Q: The target is a DUF1330 domain-containing protein from Pseudomonadota: MPAYVIGEVKILKPDELGAYGRMVAEAVARYGGRYLARGAEPFVFEGGPAHNVLLIEFPDGETARKWYASPEYQAAKKLREGKTNLRLCVIEP

The starting nanobody, numbered sequentially along its chain, is: QLQLVESGGGLVQAGGSMRLSCAASRNIINFALGWHRQAPGKQRELVAKIGSDGIEYADSVKGRFTISRDNTKNTVYLQMNSLKVEDTAVYYCAAFDRAFFDLYWGQGTQVTVSS

A model of the two together, with the target as the first chain:
């Protein structure tokens, strides 16, 4: 059954990210993921402030974990080191 | 690709007002938009930013400058009131694609505030 990767990202240095966004999107597509939300700004009811939200559907949790560990995603991750604050997790509802 | 073209800059007396416009080449609804400025010999600095989560101003311009957007015209504006000589700078329109984390800049428009 589908797994969902959930991310909330604060962009610290938007002019230093280079190809990060494109590399992530390519890695997501390579591993069969589909964006349900990308760069969405949440409307905050409680617990603010909040930042860009992403939501990615994968075929299953194993595939989501393979994506995260992939050379493609890990290369993108290097580009955001020191440039973002990111909370990233996967759920299998 | 997104192209941004600023207009409305020029010479103005201190205490005066000026409105800058930035026309985007396509739909900007999914972009965070902003104005930055660079005075001679200084680093480019954020002036005002508008996104889906609200508006942010640099402390030096709060109460004097107002950012707004018109998504139907793909345009962002900066209304500058009570201008000071220290507001003299090249003003740049910026658009941040929140989906792909691409940052786009205009060519800039000069604002000169004379005493």
């Amino acid at each position: 059954m589908p797994a969902y990767v959930i991310g909330e990202v604060k962009i610290l240095k938007p002019d230093e990210l280079g190809a990060y966004g494109r590399m992530v999107a390519e890695a997501v597509a390579r591993y069969g993921g589909r964006y349900l939300a990308r760069g969405a700004e949440p409307f905050v009811f409680e617990g603010g402030p909040a930042h860009n939200v992403l939501l990615i559907e994968f075929p299953d949790g194993e595939t989501a974990r393979k994506w995260y560990a992939s050379p493609e995603y890990q290369a993108a991750k290097k580009l955001r080191e020191g440039k973002t604050n990111l909370r990233l997790c996967v759920i299998e509802p | 690709q997104l192209q941004l073209v600023e207009s409305g800059g020029g010479l103005v007396q201190a205490g005066g007002s000026m409105r800058l416009s930035c026309a985007a080449s396509r739909n900007i609804i999914n972009f965070a938009l902003g104005w930055h400025r660079q005075a001679p010999g200084k680093q480019r600095e954020l002036v005002a930013k508008i996104g889906s989560d609200g508006i942010e101003y640099a402390d030096s311009v709060k109460g004097r400058f107002t950012i707004s957007r018109d998504n139907t015209k793909n345009t962002v504006y900066l209304q500058m009131n009570s201008l000071k000589v220290e507001d003299t700078a090249v003003y740049y329109c910026a658009a941040f694609d929140r989906a792909f984390f691409d940052l786009y800049w205009g060519q800039g428009t000069q604002v000169t505030v004379s005493s």

A: Every structure and binding effect described here is computed, not measured.

Q: Binder Ser52 in CDR2 touches target Glu41, and Phe100 in CDR3 rests against target Ala25 and Arg38. Judge p.Ser52His with p.Phe100Glu: does binding drop?

A: No, predicted binding holds steady, and the starting design remains the parent. His52 still touches Glu41 and Glu100 forms a salt bridge with Arg38, while binder Arg98 loses a hydrogen bond. The gains and losses may cancel.

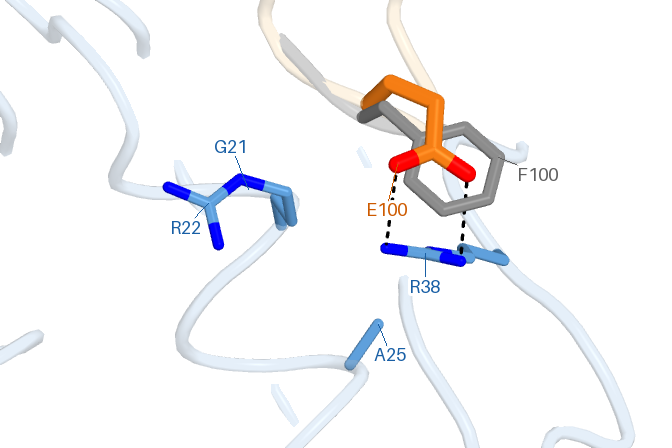
The p.Phe100Glu site, with the old side chain gray, the new one orange, and target residues including Ala25 and Arg38 blue. The close-ups each come from a single predicted structure, whose polar contacts are dashed; the discussion ignores those that don't recur across predictions.

Q: Binder Arg98 touches target Gly39 and Asn52, hydrogen-bonding to the Gly39 backbone. What happens with p.Arg98Asp?

A: Binding probably deteriorates, so the parent stays. No reliable bound structure emerges, but aspartate's side chain cannot donate that bond and may be repelled by target Glu41.

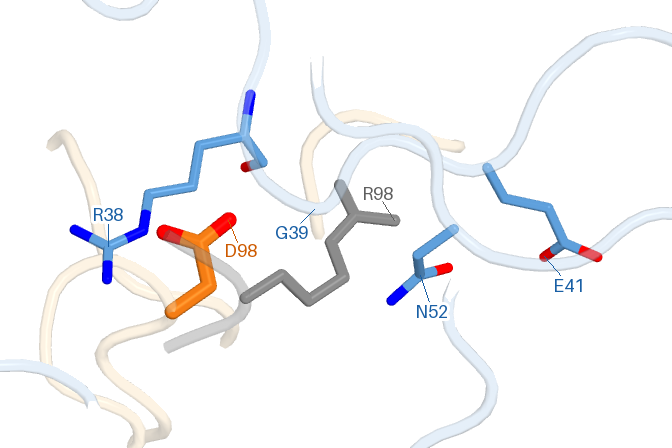
The p.Arg98Asp site beside target Gly39, Glu41 and Asn52.

Q: Binder Leu103 lies against target Pro14 and Asp15. How does p.Leu103Asp, together with p.Arg98Lys, affect recognition?

A: Predicted recognition suffers, and the mutant's placement is uncertain. Lysine may not reproduce arginine's contacts, or Asp103 may repel Asp15.

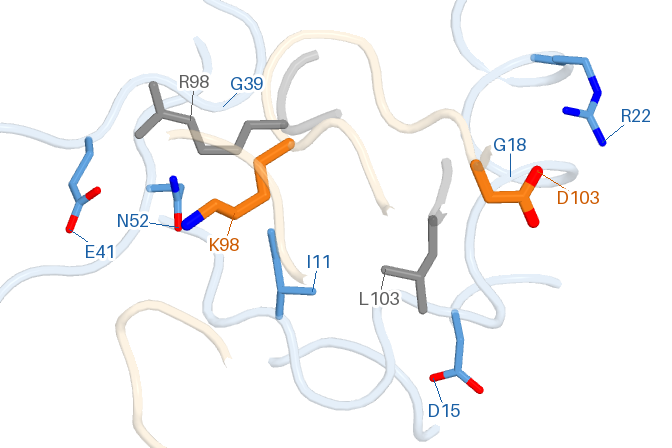
Mutations p.Arg98Lys and p.Leu103Asp with target Asp15, Gly39 and Glu41.

Q: Next to binder Phe100, Phe101 nestles among target Val9, Ile11, Leu17 and Tyr20. How would p.Phe100Asn with p.Phe101Gln change the interaction?

A: It would be expected to weaken it greatly. There is no dependable structure to inspect, but small polar amides probably replace the two rings' nonpolar packing poorly.

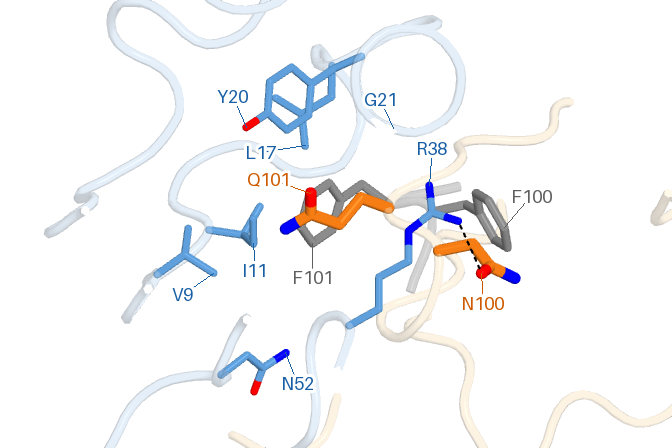
Mutations p.Phe100Asn and p.Phe101Gln with target Ile11, Leu17, Tyr20 and Arg38.

Q: Judge p.Ser52Thr with p.Arg98Ser, at the contacts with target Glu41 and Gly39: does binding drop?

A: Yes, it is predicted to drop, leaving the contacts unresolved. Serine may lack the reach to replace arginine, though threonine could also contribute.

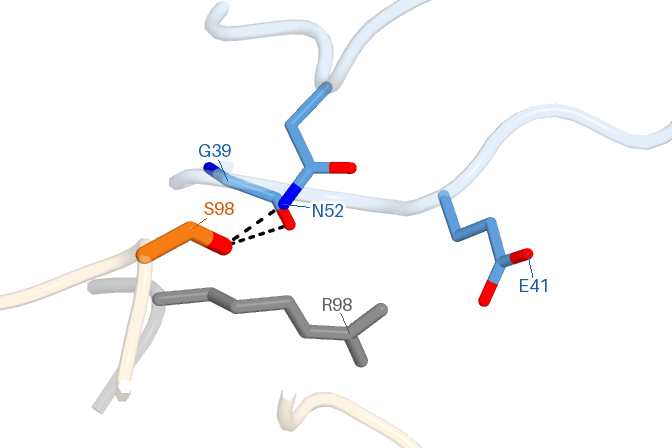
The p.Arg98Ser site with target Gly39, Glu41 and Asn52.

Q: Binder Ala99 leans on target Arg38. What happens when the binder carries p.Ala99Thr and p.Arg98Leu?

A: Binding probably deteriorates, with no trustworthy arrangement of the complex. Leucine cannot supply arginine's hydrogen bond, and branched threonine might crowd Arg38; either could be responsible.

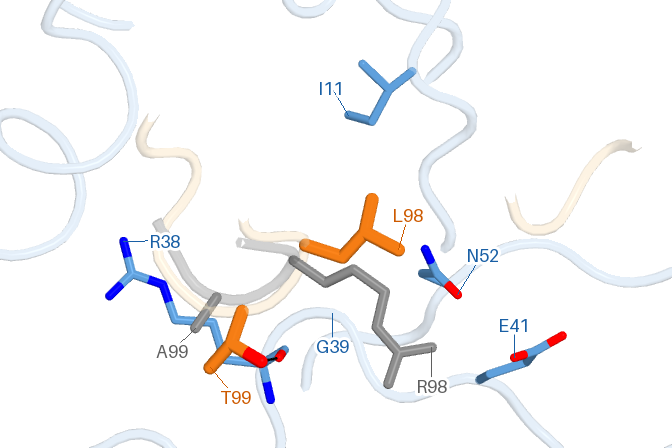
Mutations p.Arg98Leu and p.Ala99Thr near target Arg38 and Gly39.

Q: What does p.Phe100Trp, at the contact with target Ala25 and Arg38, do to recognition?

A: Predicted recognition improves, and this mutant becomes the parent. Trp100 keeps both contacts and adds target Arg22, so the larger ring probably covers more of the helix. Binder Phe96 also reaches target Leu17, and binder Asp53 no longer sits close to the like-charged target Glu41.

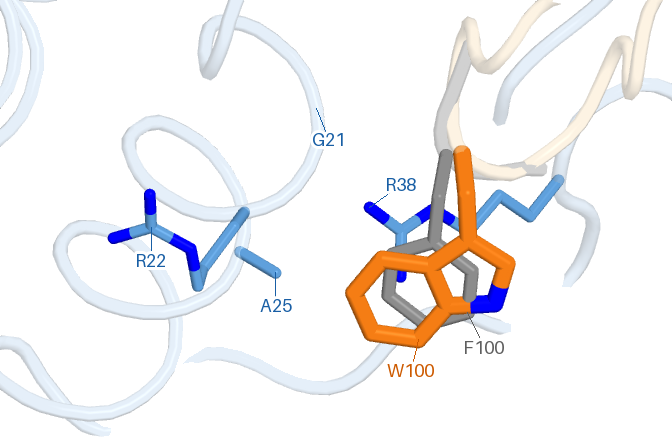
The p.Phe100Trp site with target Arg22, Ala25 and Arg38.

Q: In this parent, binder Arg98 also forms a salt bridge with target Glu41, and Phe101 also touches target Gly21. How would p.Arg98Gly with p.Phe101Asn change the interaction?

A: It would weaken it sharply in the prediction. The bound geometry is unclear, but removing both a charge pair and a hydrophobic ring is a plausible cause.

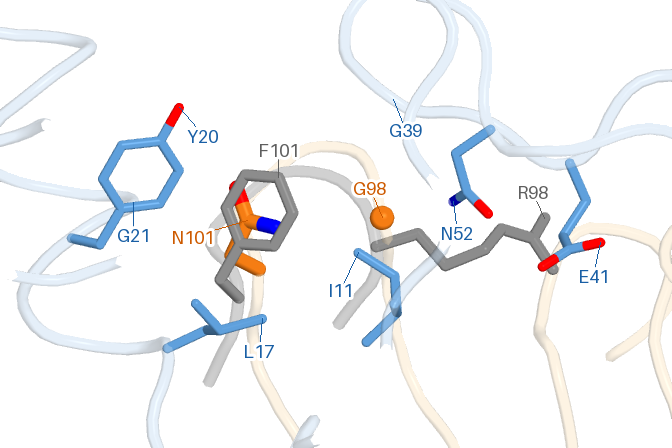
Mutations p.Arg98Gly and p.Phe101Asn with target Leu17, Tyr20, Gly39 and Glu41.

Q: Judge p.Arg98Gln with p.Phe101Tyr, at those same positions: does binding drop?

A: No, modelled binding holds steady, and the parent stays. Gln98 hydrogen-bonds to target Asn52, and Tyr101 keeps the ring's contacts except Val9. Binder Ser52 gains a hydrogen bond to target Asn52, while binder Asp53 bonds to target His51 and touches Lys10. These may compensate for the missing arginine.

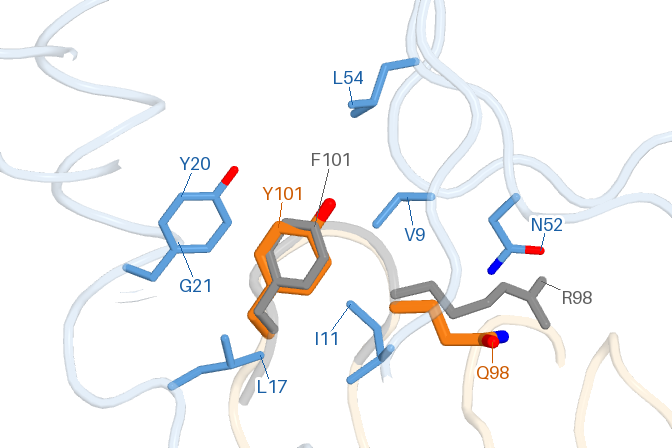
Mutations p.Arg98Gln and p.Phe101Tyr with target Ile11, Tyr20 and Asn52.

Q: Binder Phe96 covers target Ile11, Pro14 and Leu17, while Leu103 touches target Asp15. What happens with p.Phe96Thr and p.Leu103His?

A: Binding probably deteriorates severely. The mutant cannot be placed reliably, but it may lose nonpolar cover over this patch. Neither mutation can be blamed individually.

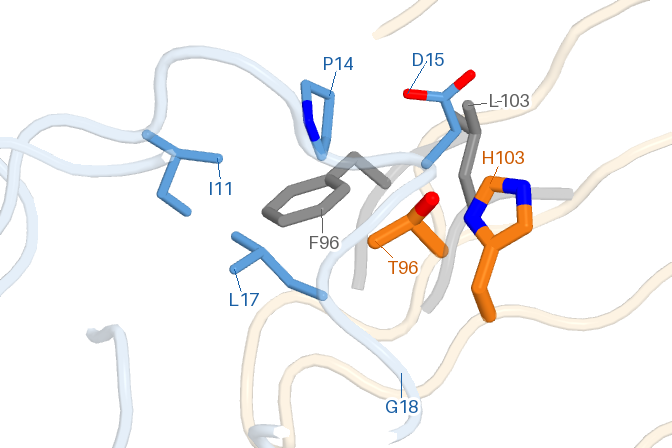
Mutations p.Phe96Thr and p.Leu103His with target Ile11, Pro14 and Asp15.

Q: Binder Gly54 has no consistent target contact. How does p.Gly54Ser, with p.Phe101Tyr in the hydrophobic patch, affect recognition?

A: Predicted recognition improves, and both mutations carry forward. Ser54 hydrogen-bonds to target Glu41 through backbone and side chain, and the backbones of binder Ser52 and Asp53 join in. Tyr101 loses target Val9 but gains a backbone bond with Gly18. Binder Leu103 regains target Pro14, while Phe96 leaves target Leu17. The network around Glu41 may explain the gain, though neither mutation is isolated.

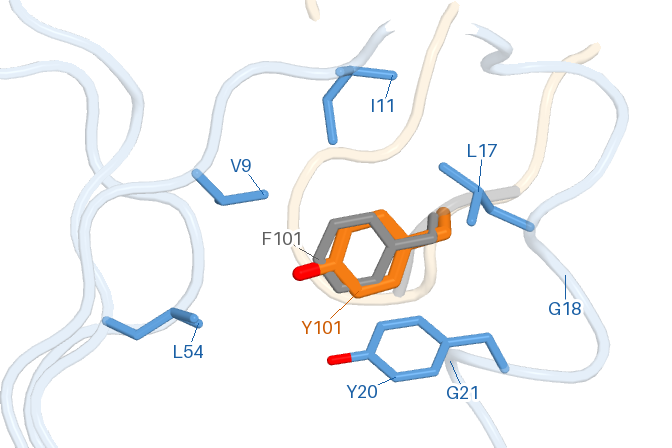
The p.Phe101Tyr site with target Leu17, Gly18 and Tyr20.

Q: Binder Tyr101 now sits against target Ile11, Leu17, Tyr20 and Gly21. How would p.Tyr101Leu change the interaction?

A: It likely wouldn't change it, by prediction, so the parent stays. Leu101 loses Ile11 but keeps the rest, including the Gly18 backbone bond, suggesting that an aromatic ring is optional here.

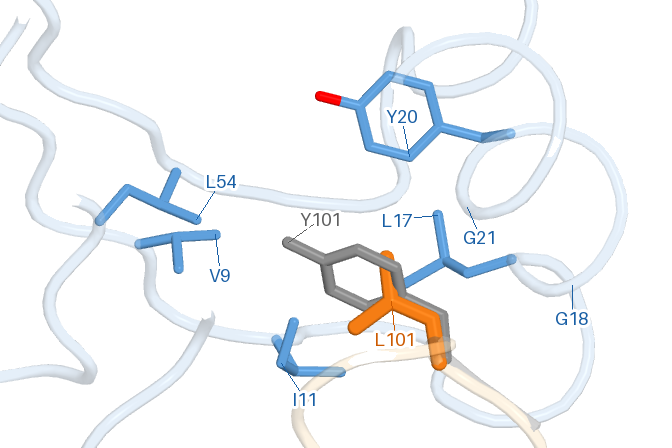
The p.Tyr101Leu site with target Ile11, Leu17 and Tyr20.

Q: Binder Ser54 holds target Glu41 by backbone and side chain. What does p.Ser54Lys do to recognition?

A: Predicted recognition looks essentially the same, and serine stays. Lys54 keeps only the backbone bond, so the hydroxyl may be dispensable, or the positive charge may offset its loss.

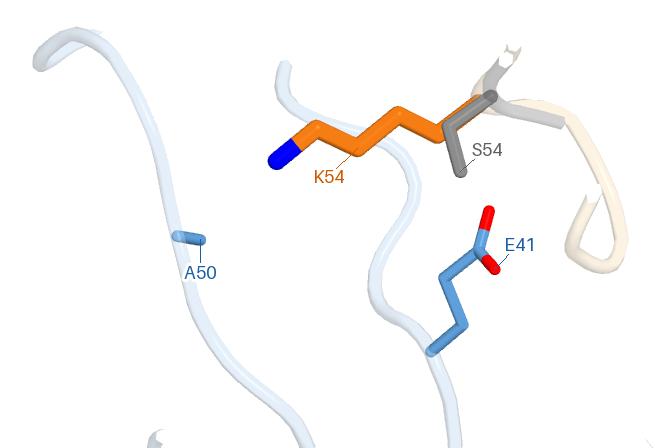
The p.Ser54Lys site with target Glu41 and Ala50.

Q: Binder Trp100 spans target Arg22, Ala25 and Arg38. Judge p.Trp100Leu: does binding drop?

A: Yes, computed binding drops. Leu100 only grazes target Gly21, Arg22 and Arg38, although binder Phe96 regains target Leu17. Leucine seems too small to cover this surface and lacks glutamate's compensating salt bridge.

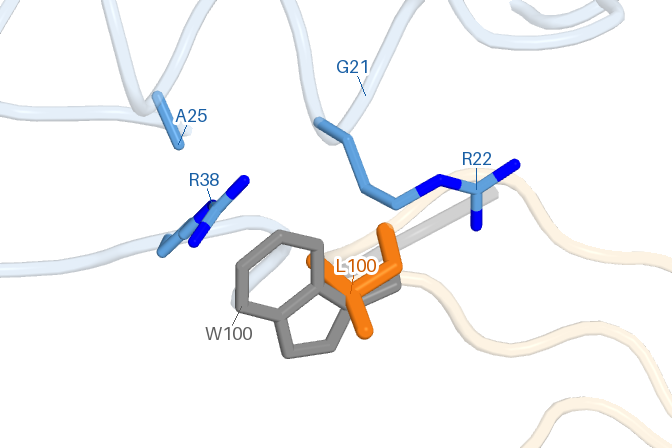
The p.Trp100Leu site with target Gly21, Arg22, Ala25 and Arg38.

Q: Binder Asp53 touches target Phe43 and bonds through its backbone to target Glu41, whose negative charge is again nearby. What happens with p.Asp53Tyr plus p.Tyr101Leu?

A: Predicted binding improves greatly, making this the parent. Tyr53 keeps the backbone bond and lies across target Glu41, Pro42 and Phe43, while Leu101 makes the same contacts as before. Since p.Tyr101Leu alone is neutral, Tyr53 probably drives the gain by replacing repulsion with packing.

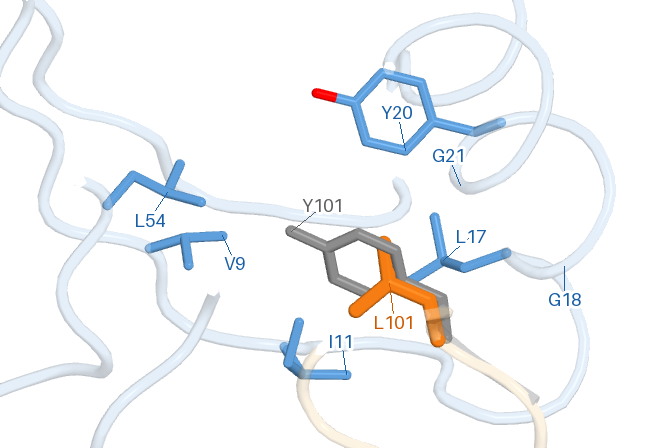
The p.Tyr101Leu site with target Leu17, Gly18, Tyr20 and Gly21.

Q: Binder Ser54 still bonds to target Glu41, and Leu103 meets target Pro14 and Asp15. How do p.Ser54Arg and p.Leu103Val together affect recognition?

A: Predicted recognition suffers. Arg54 keeps the backbone bond, loses the side-chain one, rests against Glu41 and hydrogen-bonds to the target Ala50 backbone. Val103 keeps leucine's partners. These contacts do not clearly explain the decline.

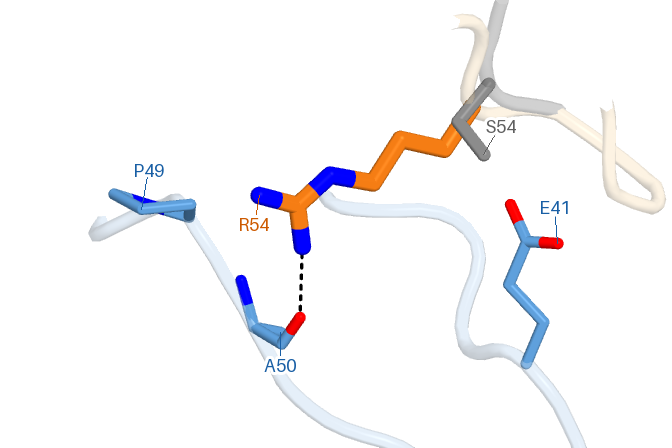
The p.Ser54Arg site with target Glu41, Pro49 and Ala50.

Q: Binder Gly51 just brushes target Glu41, which binder Ser52 touches and holds by a backbone bond. How would p.Gly51Tyr with p.Ser52Tyr change the interaction?

A: It would be expected to weaken it greatly. Tyr51 presses against Glu41, and Tyr52 retains only the backbone bond. Two bulky rings may distort this part of CDR2.

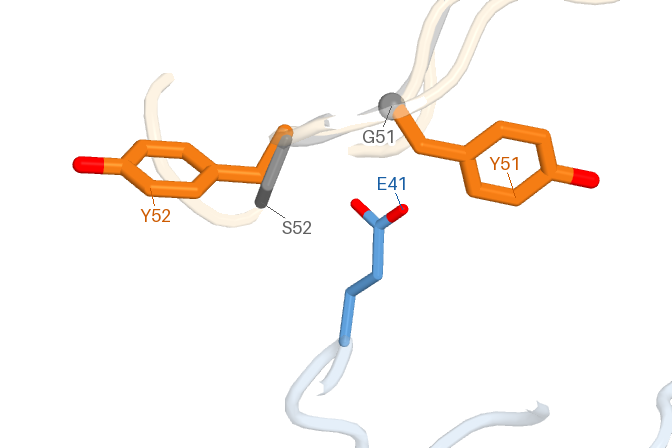
Mutations p.Gly51Tyr and p.Ser52Tyr beside target Glu41.

Q: Judge p.Gly51Tyr alone, at that glancing contact with target Glu41: does binding drop?

A: Yes, predicted binding drops steeply, so this mutation is enough by itself. Tyr51 hardly meets Glu41, and binder Tyr53 and Ser54 lose their hydrogen bonds to it. New bonds from binder Ser52 to Glu41 and Arg98 to target Gly39 apparently cannot compensate. Glycine probably permits the loop shape that cradles Glu41.

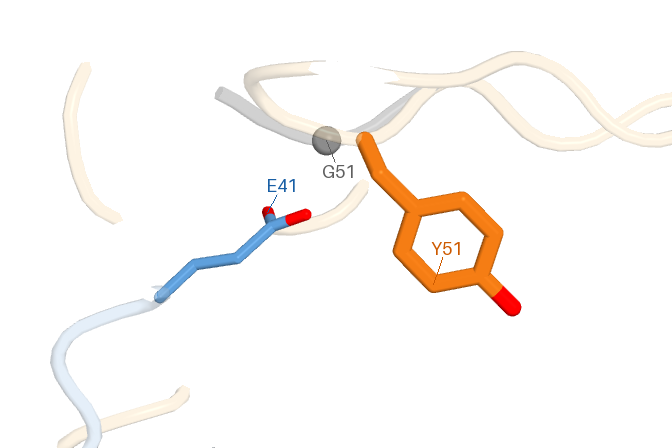
The p.Gly51Tyr site beside target Glu41.

Q: Which design ranks best overall?

A: The parent carrying p.Asp53Tyr, p.Gly54Ser, p.Phe100Trp and p.Phe101Leu, which has a confidently modelled interface and is predicted to bind far better than the start: QLQLVESGGGLVQAGGSMRLSCAASRNIINFALGWHRQAPGKQRELVAKIGSYSIEYADSVKGRFTISRDNTKNTVYLQMNSLKVEDTAVYYCAAFDRAWLDLYWGQGTQVTVSS

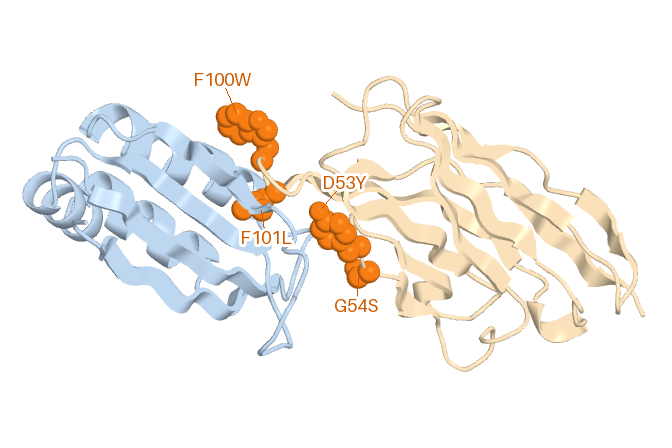
The whole final complex, target pale blue and binder pale orange, with side chains that differ from the start as orange spheres.

Q: What does this target want from a binder?

A: In CDR2, the predictions favor glycine at 51, backbone hydrogen bonds from 52 through 54 to target Glu41, and tyrosine at 53 against the target loop. Serine and lysine fare alike at 54.

In CDR3, they favor tryptophan at 100 across target Arg22, Ala25 and Arg38, and leucine or an aromatic ring at 101 against target Leu17 and Tyr20. Binder Arg98 pairs with target Glu41, though glutamine is tolerated alongside Tyr101. Nonpolar binder Phe96 and Leu103 cover the area around target Pro14, but are only changed in double mutants. Binder Asp102 forms a salt bridge with target Arg22 and is never varied.

The predictions argue against bulk at binder position 51, aspartate at 53 or 98, and leucine at 100. Less certainly, because the mutations come in pairs, they disfavor small polar side chains at 96, 101 and 103.